The target is ribonuclease VapC from Betaproteobacteria.

Here is its sequence: MIVDAGPLLALFNPADRHHQACVSFLRGNEVSLVTTWPVLTEVMHLLRYSVDAQLRLLSWIDRGGLAIAELEQGSIGAVAGLIDRYRDRPMDLADASVVQLAVQTGCREVLSIDSDFDIYRLPDGAWLANPLRDNTH

And here is our starting minibinder: NREFFEFLGELLKLQMKQHEEMVERVKKEGKDTKKARKANRKYRKAIEKDLKEWEKDMKKLEEEEANQ

Predicted structure:
Amino acid sequence: MIVDAGPLLALFNPADRHHQACVSFLRGNEVSLVTTWPVLTEVMHLLRYSVDAQLRLLSWIDRGGLAIAELEQGSIGAVAGLIDRYRDRPMDLADASVVQLAVQTGCREVLSIDSDFDIYRLPDGAWLANPLRDNTH
Amino acid sequence: NREFFEFLGELLKLQMKQHEEMVERVKKEGKDTKKARKANRKYRKAIEKDLKEWEKDMKKLEEEEANQ
């Protein structure tokens, strides 16, 4: 299952309204977690207030708890196409990297906090599924 | 699964330490208002709830390992 930045950030903030839902979901999760370098970069930037927080995230990744997937070099044109398509609701590079990873792997599940991934369509017209939707408001 | 539980425990302990440091700083600066105390209790309760769940998960994991 692919993980966006929102759930990762929610783990680091007990006052986040989605914190408990993310903890509860991941506590019961048996499926391998994967994300992208753009997502990791975004999360690391937003955790810059605490080097200890950044190091805990990197340690979890290093132990294999969260994998980092590479996008193929040929993907950059597809990423540009995604960003262009969603000009009216701007997709940042992290969002585009998650959608492109879903295309590259065939994985349709994206763990996300908000409804942004509800509007994105894969090239075949399919939607992404959010495992948190039934557990959050 | 074990990797997430270890990470979660480390993260929750860090969050509690950072919260306690912030609460002490608020008191030292004279900003320990009624509103601030209420917010601090809510934040602490959120961390304590997660720690209680984490301790239960670790106890269950240890019991499963002992039975192997």

All the structures and binding outcomes that follow are computed, not measured.

Our first step is E10D. In the binder's first helix, E10 rests against target R56 and forms salt bridges with R56 and R63. The mutation is predicted to be neutral. The shorter aspartate loses both bridges but still touches R56 and adds a backbone hydrogen bond with it, which may compensate. The starting design remains the reference, meaning the best so far, on which each step builds.

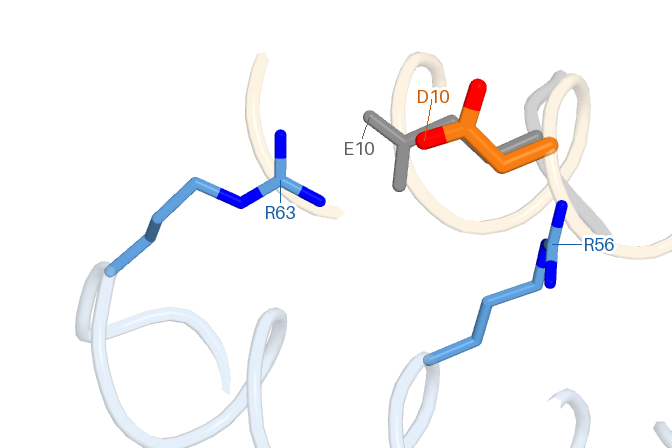
E10D beside target R56 and R63, with the old side chain in gray, the new one in orange and target residues in blue. In every panel, a dashed line is a polar contact in that particular model; the description keeps to bonds found in a majority of the models.

Next comes F4L+I47L. F4, in the first helix, lies against target L26, R27 and W60, while I47, in the second, touches target P14. The pair is predicted to bind worse, and the binder cannot be placed reliably. Leucine may fill the ring's space poorly, but we cannot separate the two mutations.

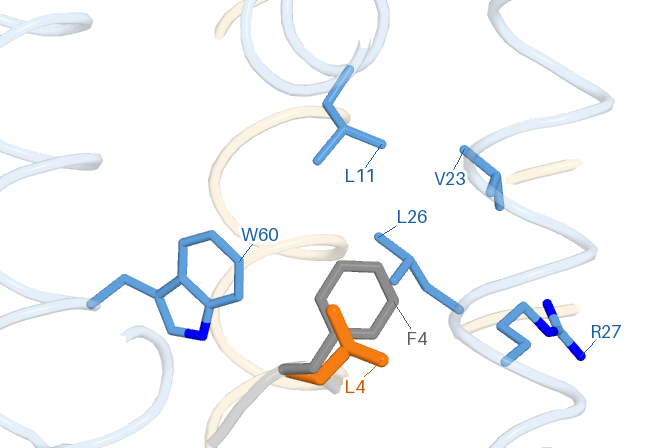
F4L among target L11, V23, L26, R27 and W60.

Now take E3F+D50S. Binder E3 touches target R63 and G65, and D50, in the second helix, hydrogen-bonds to target H19 and Q20. This combination is predicted to be tolerated, and the reference stands. F3 only grazes target W60 and R63, and S50 keeps just the H19 bond. Binder A46 now reaches target A15, while binder L11 and L14 let go of target L11 and A53, respectively.

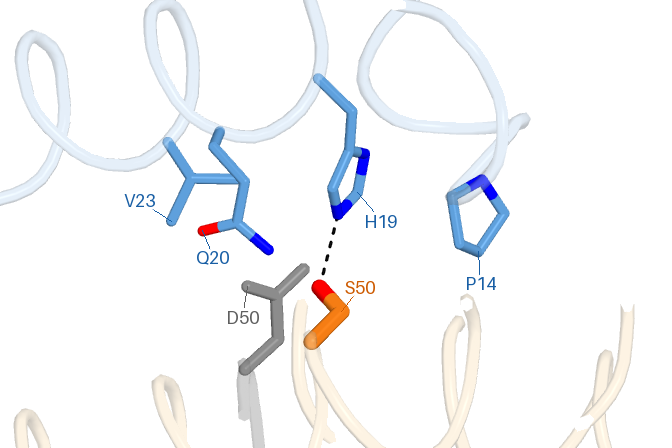
D50S near target P14, H19, Q20 and V23.

F4Y adds a hydroxyl to the ring that sits against target L26, R27 and W60. That is expected to hurt. There is no dependable bound structure, but a polar group may be unwelcome in this largely hydrophobic spot.

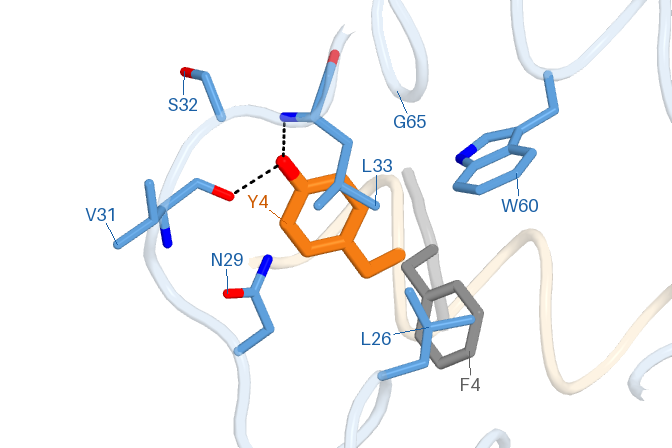
F4Y with target residues including L26, N29, L33 and W60.

In E10W+Y43L, we replace the glutamate paired with target R56 and R63, along with a second-helix tyrosine covering target P14 and A15. Together they are predicted to be deleterious, and the binding geometry becomes uncertain. Lost charge pairing, the bulk of tryptophan or the missing tyrosine ring could each be responsible.

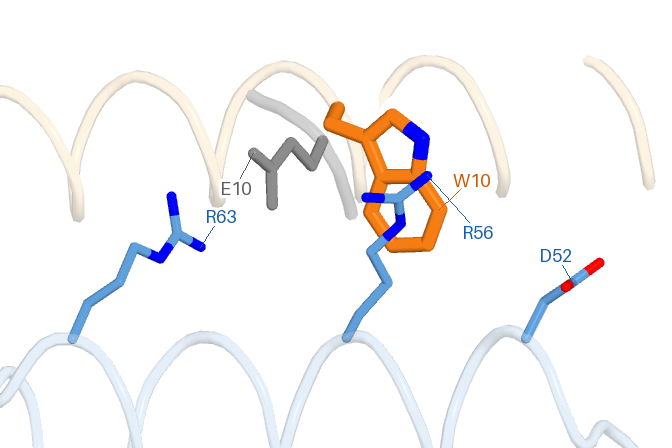
E10W, laid onto the earlier design's pose, beside target D52, R56 and R63.

A46L enlarges a second-helix alanine that has no steady contact with the target. It is predicted to be beneficial. The leucine reaches target P14 and A15, probably extending the hydrophobic cover that binder Y43 and I47 give this loop. We carry A46L forward in the new reference.

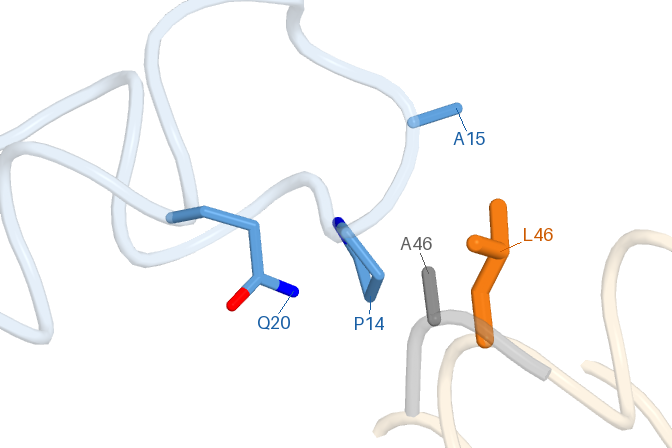
A46L beside target P14, A15 and Q20.

With F4H, we return to the phenylalanine resting on target L26, R27 and W60. This variant is predicted to bind far worse, with no trustworthy placement. Histidine is smaller and more polar, so it plausibly makes a poor partner for these nonpolar surfaces.

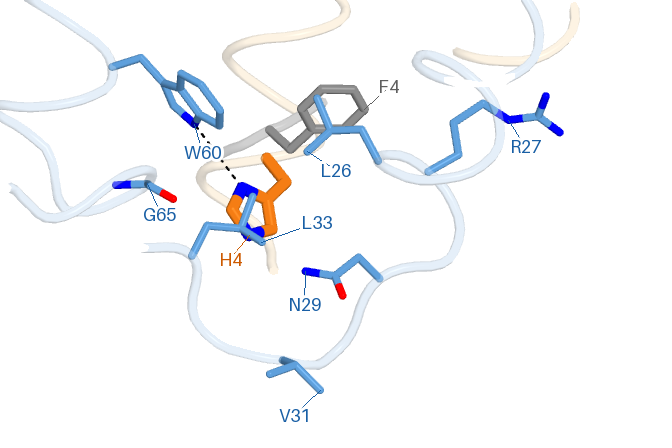
F4H with target residues including L26, R27, W60 and G65.

F4W+L14F puts a larger ring at that same site and also replaces a first-helix leucine that touches target D52 and A53. The step is predicted to be severely damaging. Crowding is a reasonable guess, but with two mutations and no reliable structure, we cannot say where.

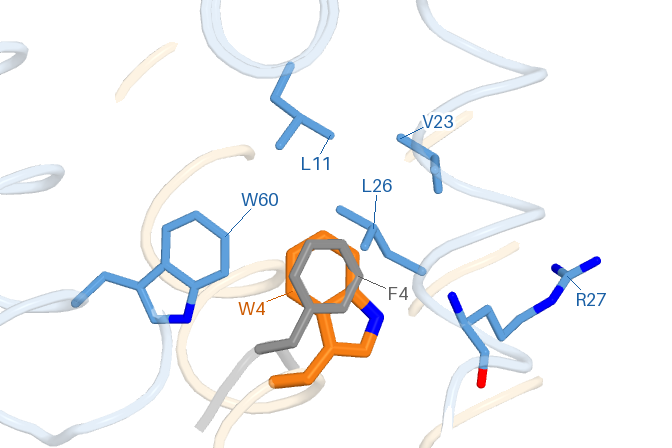
F4W among target L11, V23, L26, R27 and W60.

Now consider E10D+K13E. Binder E10 bridges to target R56 and R63, while K13, about a helical turn away, has no lasting target contact. The pair is predicted to be advantageous and joins A46L in the reference. D10 forms a salt bridge with R63 and meets R56 through packing and a backbone hydrogen bond, while E13 takes over the R56 bridge. Binder L14 also gains contact with target R56, and Y43 with target P14. Since E10D alone looks neutral in the starting design, the gain probably comes from the charge reversal at 13, or from the two acids working together.

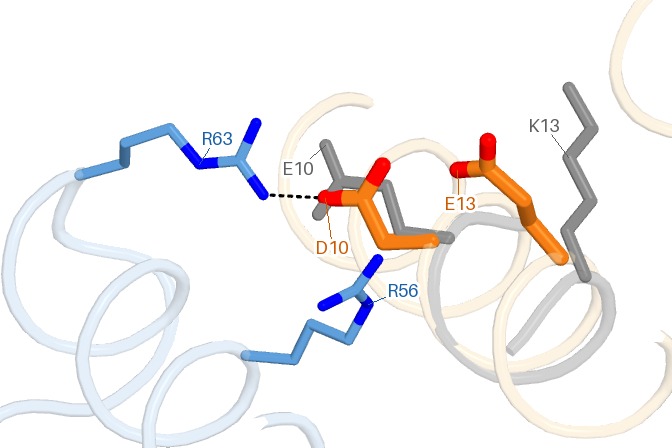
E10D+K13E facing target R56 and R63.

F5L changes a first-helix phenylalanine that leans on target R27. It is predicted to be neutral, so we keep the reference. The leucine only brushes R27, and binder D10 loses its packing against target R56, suggesting that neither contact contributes much.

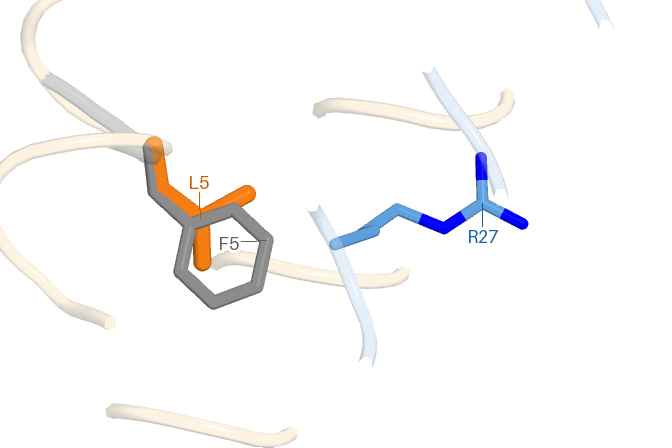
F5L next to target R27.

E3L+F5L repeats that mutation beside target R27 and also replaces E3, which in this reference touches target G65. Predicted binding is about the same, and neither mutation is kept. L3 lies against target R63 and G65, and L5 against R27, so nonpolar chains seem to fit here without offering an advantage.

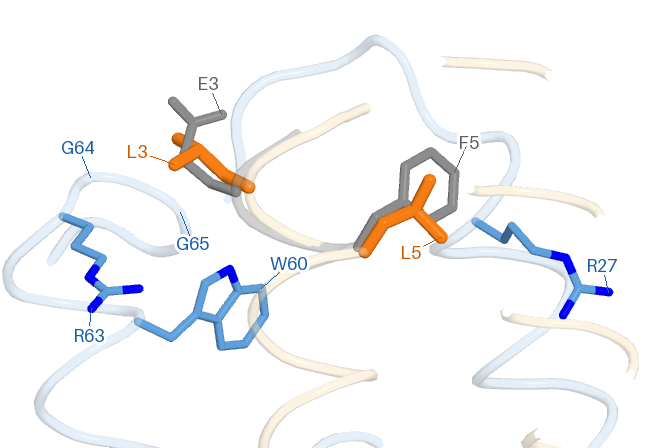
E3L+F5L near target R27, W60, R63, G64 and G65.

L46W further enlarges the side chain covering target P14 and A15. This mutation is expected to hurt. Tryptophan holds on to P14 but loses A15. Leucine therefore seems to match the loop, with alanine too short and the rigid indole awkwardly shaped.

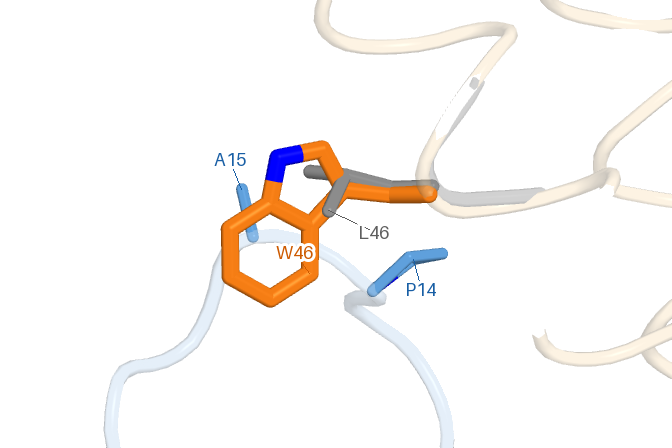
L46W beside target P14 and A15.

Back in the first helix, F7I replaces a ring nestled against target F12, R56 and W60. It is predicted to be strongly deleterious, and no convincing bound arrangement emerges. Isoleucine probably cannot span those partners as a flat ring does, and its branching near the backbone is also less suited to a helix.

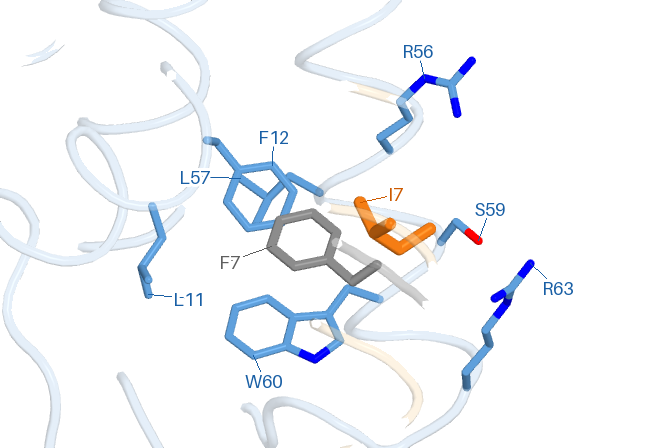
F7I with target residues including F12, R56, L57 and W60.

Q15L replaces a first-helix glutamine that hydrogen-bonds to the backbone of target L11 and F12 and touches target P14. The variant is predicted to bind better and becomes the reference. Leucine keeps only the P14 contact, and binder D10 stops packing against target R56, so the contacts do not explain the gain. Perhaps those hydrogen bonds barely repay the cost of taking glutamine out of water.

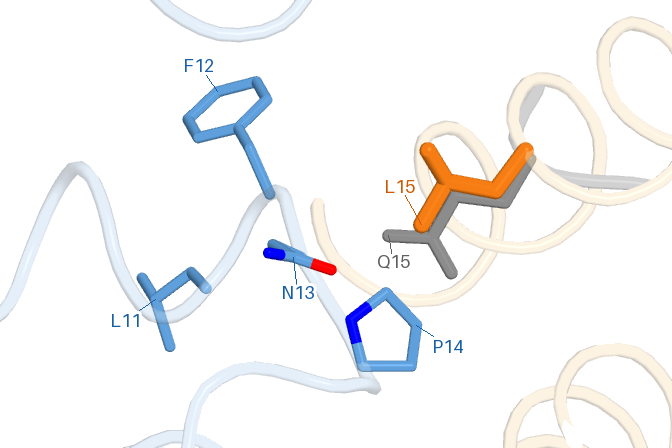
Q15L beside target L11, F12, N13 and P14.

In E3P+A36V, we change the glutamate now touching target R63 and G65, plus a second-helix alanine with no stable target contact. The pair is predicted to be tolerated, leaving the reference unchanged. P3 skims target W60, R63 and G65, V36 stays out of steady contact, and binder E53 loses its salt bridge to target R27. Proline may be acceptable because it sits so near the start of the helix.

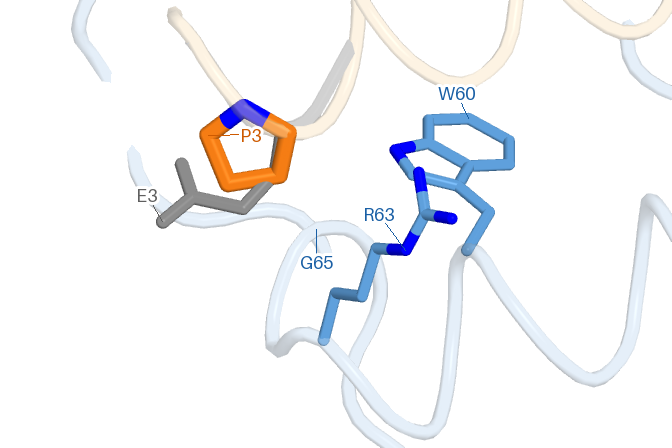
E3P near target W60, R63 and G65.

L11Y alters the binder's L11, in the first helix, which packs against the target's own L11 and F12. It is predicted to be damaging. The tyrosine hydrogen-bonds to the backbone of target F12 and touches F12, A53 and R56. However, it leaves target L11, and binder L14 loses target A53, so the larger ring may disrupt packing that is worth more than its new bond.

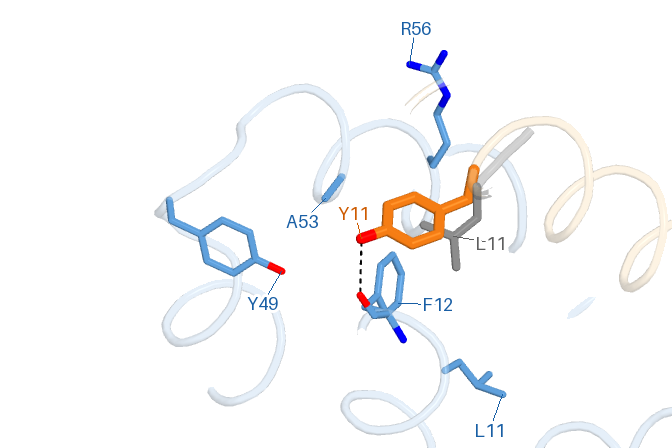
Binder L11Y among target L11, F12, Y49, A53 and R56.

The best design of the series thus carries E10D+K13E+Q15L+A46L. It is predicted to bind far better than the start, and its interface is modelled with confidence.

Here is its sequence: NREFFEFLGDLLELLMKQHEEMVERVKKEGKDTKKARKANRKYRKLIEKDLKEWEKDMKKLEEEEANQ

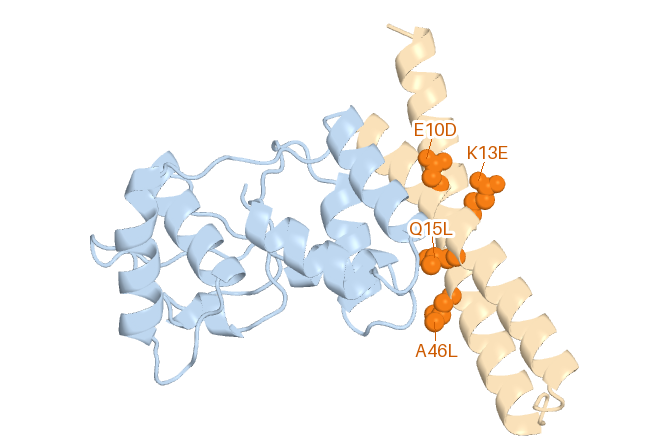
The whole final complex, with the target in pale blue, the binder in pale orange and the side chains of E10D+K13E+Q15L+A46L as orange spheres.

So what does this target want? The predictions favor phenylalanines at binder positions 4 and 7, both against target W60, and leucine at 11 against target L11 and F12. Around target P14 and A15, they favor hydrophobic cover, with leucines at binder positions 15 and 46 alongside Y43 and I47, although those last two are never changed alone.

Near target R56 and R63, they favor acidic side chains, with binder D10 and E13 joining E6. In the final model, E6 and D10 pair with R63, but E13 shows no steady bridge, so local charge may matter more than a particular pairing. Polar contacts complete the interface: binder Q18 with target S50, D50 with target H19 and Q20, and E53 and D57 with target R27. None of these is tested in isolation.

Binder positions 3 and 5 appear to leave room for choice. What the predictions advise against is a more polar ring at 4, isoleucine in place of the ring at 7, and bulky aromatics in place of the leucines at 11 and 46.